Changing a nanobody against a bacterial transmembrane anchor protein

The starting design is a nanobody set against a bacterial transmembrane anchor protein, reaching strands and neighbouring loops with all three of its binding loops, the CDRs.

Target sequence: MIANEAPFQTKEMMLVLQPNEGAEIKAAMREGDSFVFTWKAEGGAVNFDMHGEPPNAGDQFSSYWRDREQTAAHGNFIAPFDGAHGWYWSNKGTQPVTVIVRVSGFFEKLYRP

Starting nanobody: EVQLVESGGGLVQPGGSLRLSCAASGFISQYSRISWVRQAPGKGLEWVSYIILFDDLTNYADSVKGRFTISRDNSKNTLYLQMNSLRAEDTASYYCARSRVDSVYFDVWGQGTLVTVSS

Computed backbone of the complex, before any changes:
């Protein structure tokens, strides 16, 4: 069976958060697409929220996992619906923090919204 | 659909204070950034302040830092801009606007409220 509309791929993205900044990275996915991920923060801890946004749903979001003052997280994710699925990170500290995320699996693209 | 409505503008003397409100109708995602942006007569837009709703991260333009405070009341779906020690150069139409975090594009704008700082 050919079940993969998106190719298997590995992507890495980086962002720098100055104090009191927040940013997102998202994967465009179809329902049932899956990936494994790891992210890490260098320079300090971050708060994060992993969530999904269906298309044309206004401001509807589904939060999957959130935590405070973490420096890394890892997991396996299966998209429960078509849409954008990813992470928000924020830096409430006083020093710049670099967040690096690596994603391996099936998704259309990994991007900054 | 989300709408933003500003209020609280008016005439105030230099050194005075004023509190602007930005009332939201509809649901605003926690992953939104709400900004105050102002436009002085005959000038371009100047960013003033923002708050990121997820964890109340705030930031300010240097020209207002220490004098203005952005805050919100979750129970009223309303944001505030407390403006203290007002100066003539603060005279402007003040807008609240929504974007996604870290985006330079605003997708919802209020209609604005005029603040005039004059003797």
């Amino acid at each position: 069976m050919i079940a993969n509309e998106a190719p298997f791929q590995t992507k890495e993205m980086m962002l720098v958060l100055q104090p009191n900044e927040g940013a997102e990275i998202k994967a465009a996915m179809r329902e049932g697409d899956s990936f494994v991920f790891t992210w890490k923060a260098e320079g300090g801890a971050v708060n994060f929220d992993m969530h999904g946004e269906p298309p044309n749903a206004g401001d509807q979001f589904s939060s999957y996992w959130r935590d405070r003052e973490q420096t890394a997280a890892h997991g396996n994710f299966i998209a429960p619906f078509d849409g954008a699925h990813g992470w928000y990170w924020s830096n409430k500290g006083t020093q710049p923090v670099t967040v690096i995320v690596r994603v391996s699996g099936f998704f259309e693209k990994l991007y900054r919204p | 659909e989300v709408q933003l409505v500003e209020s609280g503008g008016g005439l105030v003397q230099p050194g005075g204070s004023l509190r602007l409100s930005c009332a939201a109708s509809g649901f605003i995602s926690q992953y939104s950034r709400i900004s105050w942006v102002r436009q002085a007569p005959g000038k371009g837009l100047e960013w003033v302040s923002y708050i990121i709703l997820f964890d109340d991260l705030t930031n300010y333009a240097d020209s207002v830092k220490g004098r203005f405070t952005i805050s919100r009341d979750n129970s009223k779906n309303t944001l505030y801009l407390q403006m203290n020690s007002l100066r003539a150069e603060d005279t402007a139409s003040y807008y609240c606007a929504r974007s996604r975090v870290d985006s330079v594009y605003f997708d919802v704008w209020g209609q604005g409220t005029l603040v005039t700082v004059s003797s």

Numbering runs sequentially along each chain, not by an antibody scheme, and residues are the nanobody's unless marked as the target's. CDR1 lies against target Asp49, His51, Asp59 and Phe61. CDR2 covers target Asn20, Tyr88, Ser90 and Lys92, while CDR3 forms salt bridges with target Glu24, Glu53, Asp59 and Arg112.

All structures and shifts in binding here come from a computer model's assessment of predicted interfaces, not from measurement. Each design is compared with the parent sequence, the best so far.

1. What happens with serine in place of Arg100, in CDR3? Prediction: The modelled interface deteriorates. Arginine forms salt bridges with target Glu24 and Glu53, whereas serine keeps no steady contact. Pairing with those acids apparently outweighs sitting near the like charge of target Lys26. The parent sequence stays.

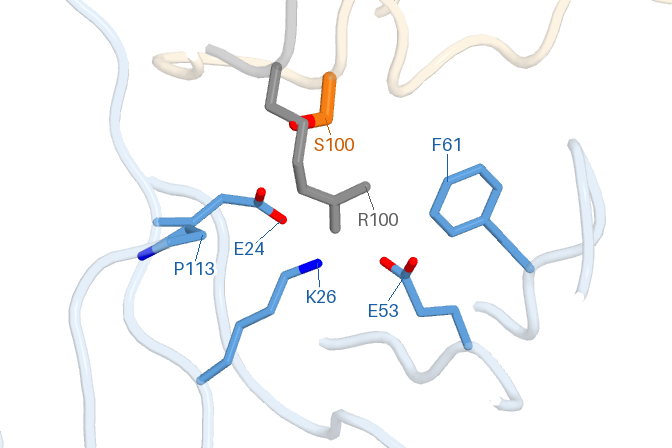
Serine in place of Arg100 near target Glu24, Lys26 and Glu53, with the old side chain gray, the new one orange and target residues blue. The close-ups each come from a single predicted structure, whose polar contacts are dashed; some don't hold up in repeat predictions, and the text doesn't count them.

2. How does lysine in place of Leu57, in CDR2, fare? Prediction: The modelled interface deteriorates sharply, and no reliable binding arrangement emerges. Leucine rests against target Asn20, Glu21, Ser90 and Lys92. A longer, positive side chain may be repelled by that target lysine. Leu57 is kept.

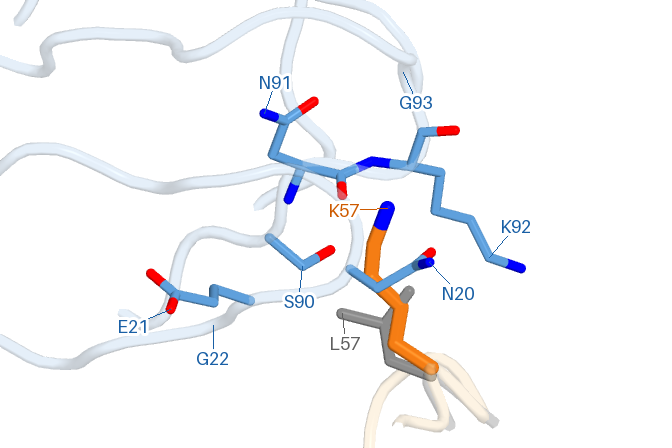
Lysine in place of Leu57, overlaid on the earlier pose, with target Asn20, Glu21, Ser90 and Lys92.

3. What follows from leucine in place of Phe27, in CDR1? Prediction: The modelled interface improves. Both residues touch target Asp59, but Ser29 now adds a backbone hydrogen bond to it, and Asn59 bonds to the backbone of target Asn20. A smaller side chain may let the loop settle more easily. This becomes the parent sequence.

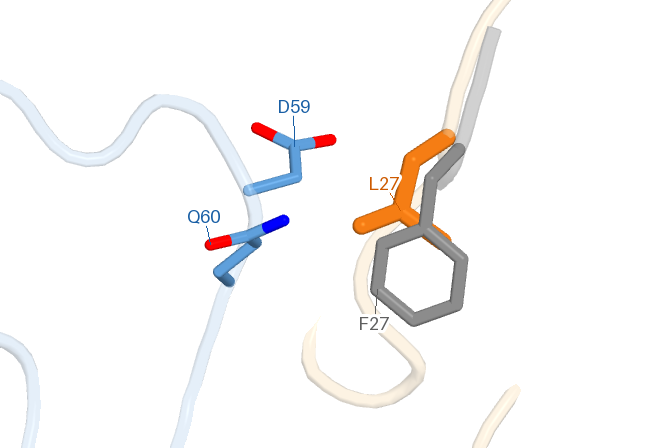
Leucine in place of Phe27 beside target Asp59 and Gln60.

4. What about alanine in place of Asp55, in CDR2, together with glutamate in place of Asp102, in CDR3? Prediction: There is a large deterioration, and the model cannot place the nanobody with confidence. Asp55 hydrogen-bonds to target Tyr88 and Ser90, which alanine's side chain cannot do. Glutamate keeps the charge that pairs Asp102 with target Arg112, but is longer. Either change could be responsible, and neither is kept.

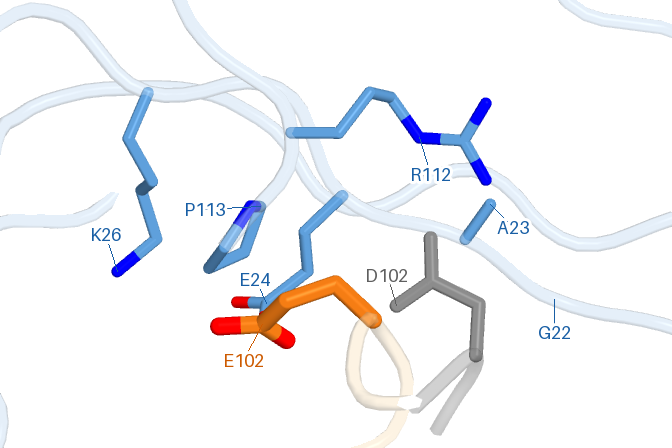
Glutamate in place of Asp102, overlaid on the earlier pose, with target Ala23 and Arg112.

5. What is the effect of tyrosine in place of Phe54, in CDR2? Prediction: The modelled interface improves. The ring still lies against target Asp49 and Tyr88, though no longer target Arg66, and its new hydroxyl can account for an added hydrogen bond to target Asp49. That bond probably explains the gain. Tyr54 joins the parent sequence.

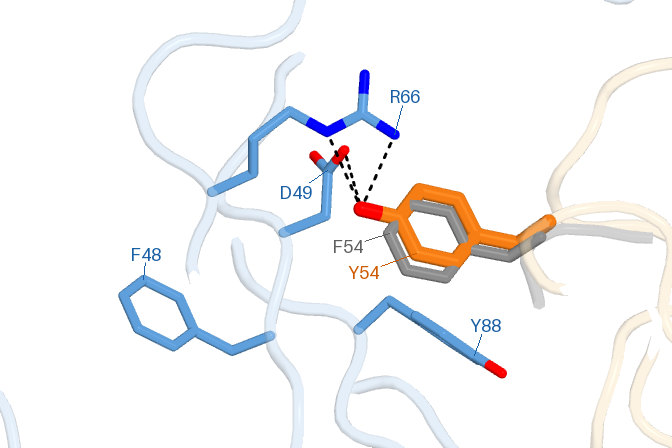
Tyrosine in place of Phe54 among target Asp49, Arg66 and Tyr88.

6. How does the model respond to arginine in place of Asp102? Prediction: The interface deteriorates greatly, leaving no trustworthy pose. Aspartate touches target Ala23 and pairs with target Arg112, so reversing the charge probably turns attraction into repulsion. The change is dropped.

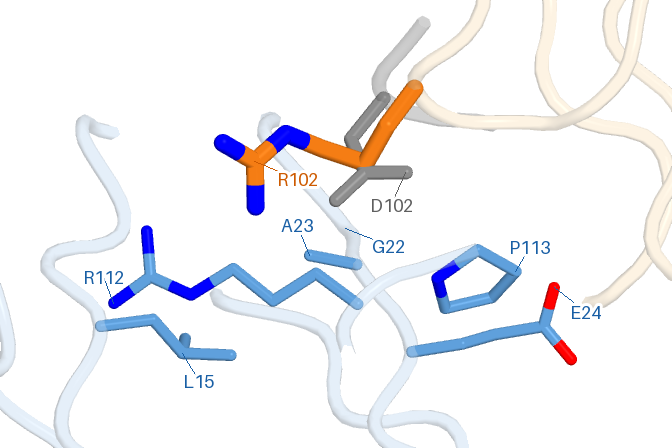
Arginine in place of Asp102 near target Ala23, Glu24 and Arg112.

7. What does tyrosine in place of Leu57 do? Prediction: The modelled interface deteriorates severely, and the nanobody's position becomes uncertain. Leucine fits against target Asn20, Glu21 and Lys92. Since the uncharged ring fares as badly as lysine, this spot may simply lack room for longer side chains. Leucine stays.

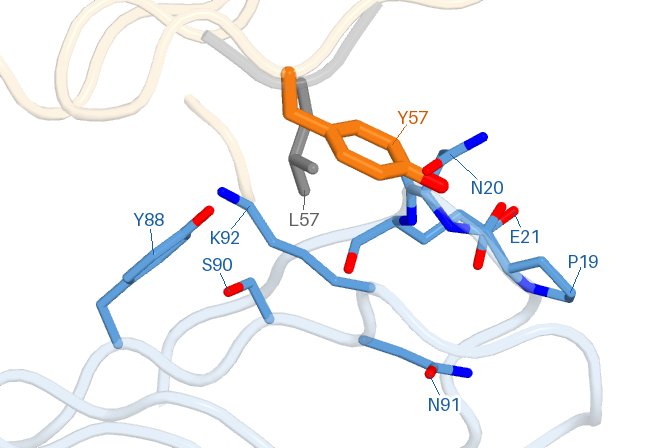
Tyrosine in place of Leu57, overlaid on the earlier pose, with target Asn20, Glu21 and Lys92.

8. What comes of leucine in place of Gln30, in CDR1, together with serine in place of Asp102? Prediction: The pair improves the modelled interface. Leucine, like glutamine, meets target Phe61, and offers that ring a more hydrophobic partner. Serine still touches target Ala23 but gives up the salt bridge to target Arg112, while Tyr31 gains contact with target Glu24. The credit cannot be divided, and both changes enter the parent sequence.

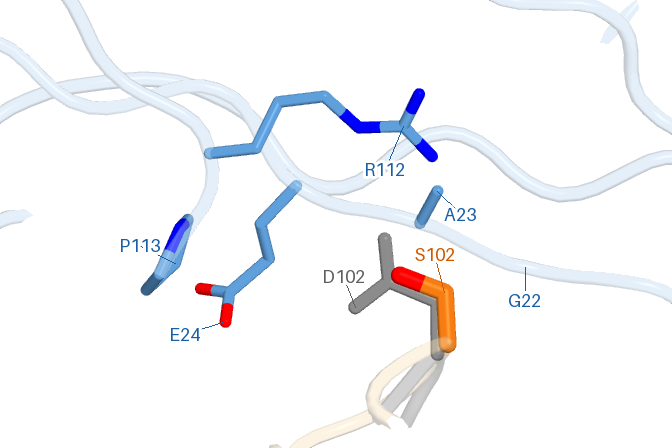
Serine in place of Asp102 near target Ala23, Glu24 and Arg112.

9. What happens with proline in place of Val104, in CDR3? Prediction: The modelled interface is essentially unchanged. Neither residue makes lasting contact with the target, and the loop seems to tolerate proline's stiffer backbone. Valine is retained.

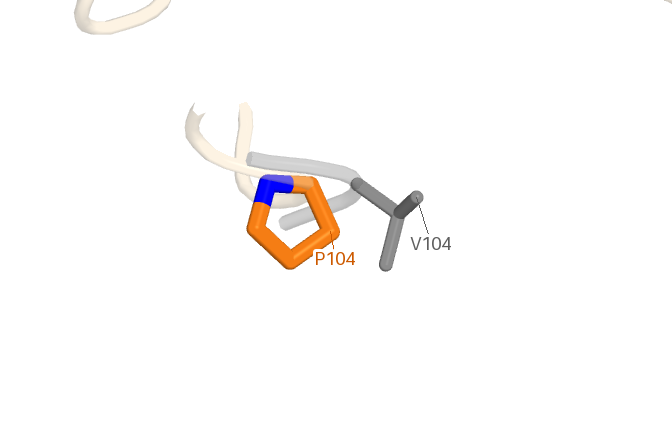
Proline in place of Val104, with no target residue close enough to draw.

10. How does phenylalanine in place of Tyr31, in CDR1, fare? Prediction: The modelled interface improves. The ring keeps its place among target Glu24, His51, Phe61 and Tyr88, but loses its hydrogen bond and packing with target Asp49. Ser102 trades its contact with target Ala23 for a bond to the backbone of target Glu24. Perhaps this largely aromatic pocket prefers a ring with no hydroxyl to bury. This is the new parent sequence.

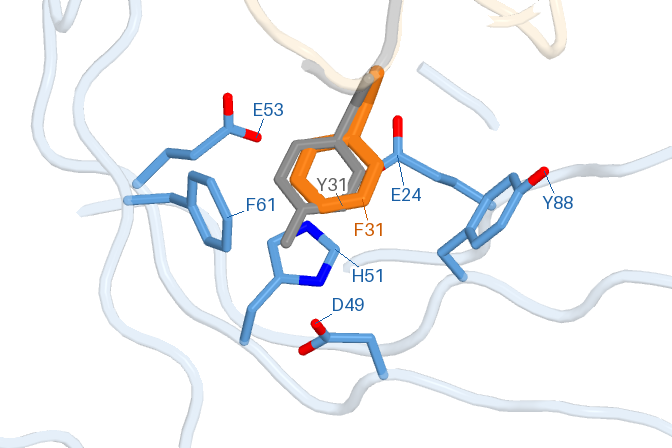
Phenylalanine in place of Tyr31 among target Glu24, Asp49, His51, Phe61 and Tyr88.

11. What follows from lysine in place of Val101, in CDR3? Prediction: The modelled interface deteriorates. Valine nestles against target Ala23, Glu24 and Tyr88, whereas lysine makes only a backbone hydrogen bond with target Pro113. Tyr50 and Asp55 also lose their bonds to target Asn20 and Ser90, respectively. The site appears to suit a compact, nonpolar residue, and Val101 remains.

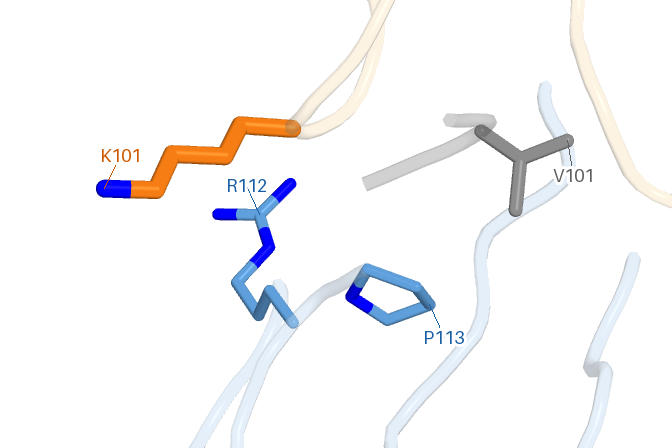
Lysine in place of Val101, with the old binder overlaid on the new pose, near target Arg112 and Pro113.

12. What about leucine in place of Tyr54 together with aspartate in place of Ser102? Prediction: A large deterioration results. Leucine still touches target Asp49 and Tyr88 but forms no hydrogen bond. Aspartate regains target Ala23 and the salt bridge to target Arg112, losing serine's bond to the target Glu24 backbone. This design alone cannot separate the two changes, and both are discarded.

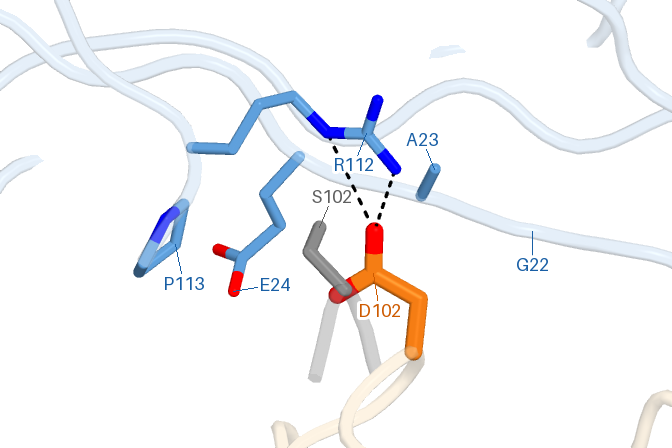
Aspartate in place of Ser102 near target Ala23, Glu24 and Arg112.

13. What is the effect of asparagine in place of Leu27? Prediction: The modelled interface holds about level. Both residues lie against target Gly58 and Asp59, suggesting that modest size matters more here than hydrophobicity. The parent sequence keeps leucine.

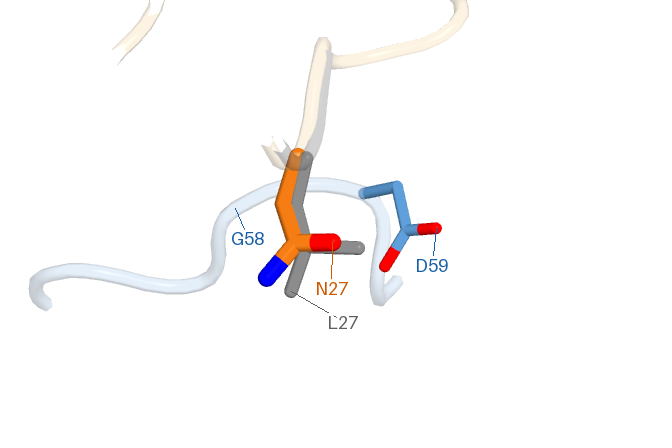
Asparagine in place of Leu27 beside target Gly58 and Asp59.

14. What does leucine in place of Tyr54 do on its own? Prediction: The modelled interface deteriorates sharply, so this change is enough to account for design 12. Contact with target Asp49 and Tyr88 persists, but the hydrogen bond goes. Phenylalanine also lacks that bond, so the size of the loss suggests that the flat ring matters too. Tyr54 stays.

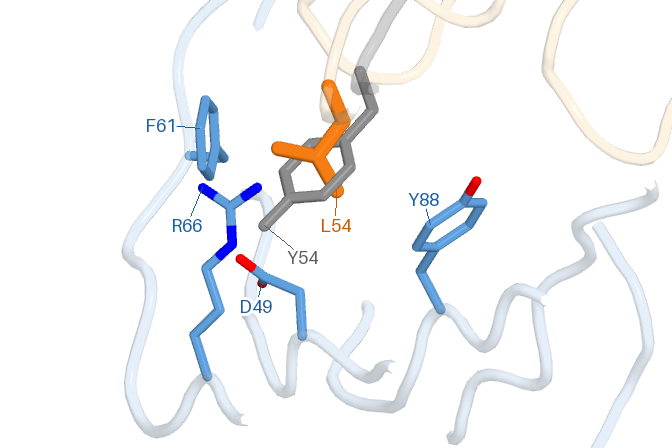
Leucine in place of Tyr54 among target Asp49, Arg66 and Tyr88.

15. How does the model respond to arginine in place of Asp55? Prediction: The interface deteriorates greatly, with no dependable placement of the nanobody. Aspartate is well suited to accepting hydrogen bonds from target Tyr88 and Ser90, and arginine, a long, positive donor, probably cannot stand in for it. Asp55 is kept.

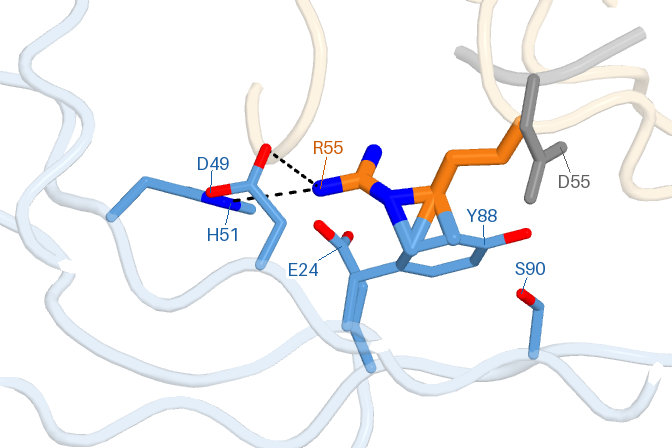
Arginine in place of Asp55, shown with target Tyr88 and Ser90.

16. What comes of asparagine in place of Thr58, in CDR2? Prediction: Little changes in the modelled interface. Either residue only grazes target Asn20. Neighbouring Asn59 loses its bond to that residue's backbone at no evident cost. Threonine remains.

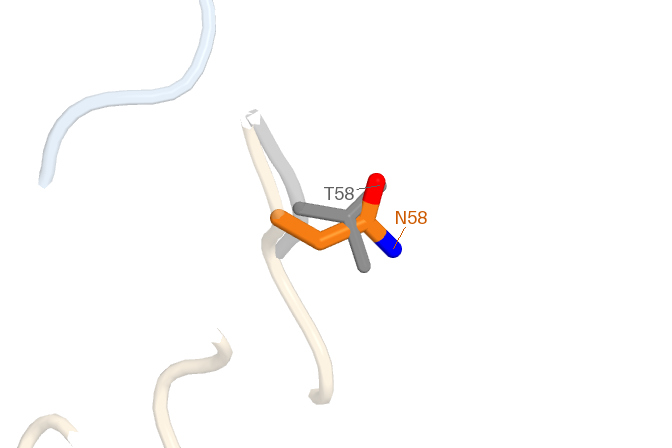
Asparagine in place of Thr58, with no target residue near enough to show.

17. What happens with isoleucine in place of Phe31? Prediction: The modelled interface deteriorates steeply. Isoleucine still meets target Glu24, His51 and Tyr88 but loses target Phe61, and Val101 loses contact with target Ala23. A branched side chain seemingly cannot fill this pocket as either ring does. Phe31 is retained.

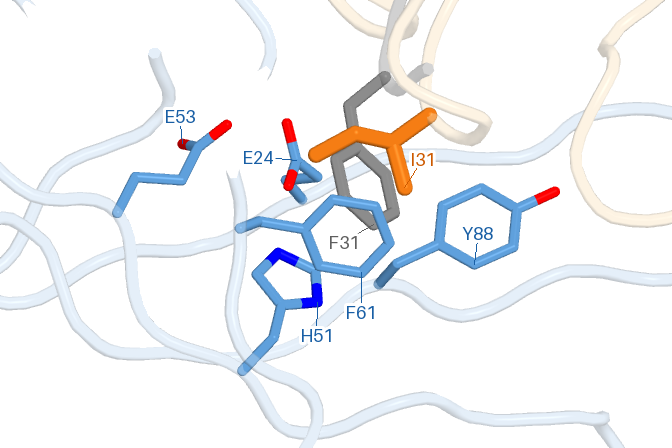
Isoleucine in place of Phe31 among target Glu24, His51, Phe61 and Tyr88.

The best overall is design 10, which differs from the start by Leu27, Leu30, Phe31, Tyr54 and Ser102. Its modelled interface is far better than the starting one and is predicted with confidence.

Final nanobody: EVQLVESGGGLVQPGGSLRLSCAASGLISLFSRISWVRQAPGKGLEWVSYIILYDDLTNYADSVKGRFTISRDNSKNTLYLQMNSLRAEDTASYYCARSRVSSVYFDVWGQGTLVTVSS

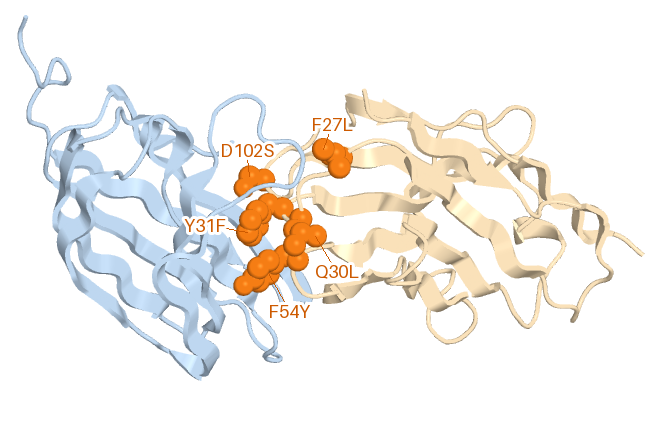
The final complex, with the target pale blue, the nanobody pale orange and the side chains that differ from the start as orange spheres.

The predictions favor a binder gathered around target Tyr88. They prefer aromatic rings at nanobody positions 31 and 54: phenylalanine in the pocket by target His51 and Phe61, and tyrosine bonding to target Asp49. They also favor aspartate at 55 for target Tyr88 and Ser90, leucine at 57 against target Asn20 and Lys92, arginine at 100 for target Glu24 and Glu53, and compact valine at 101. Position 27 does better with a medium-sized side chain than with phenylalanine. Leu30 and Ser102 are supported only as a pair, and positions 58 and 104 are indifferent to the changes tried.

The predictions argue against replacing either ring with a branched aliphatic residue, lengthening the side chain at 57, removing the charge at 100, or putting long positive side chains at 55, 101 or 102.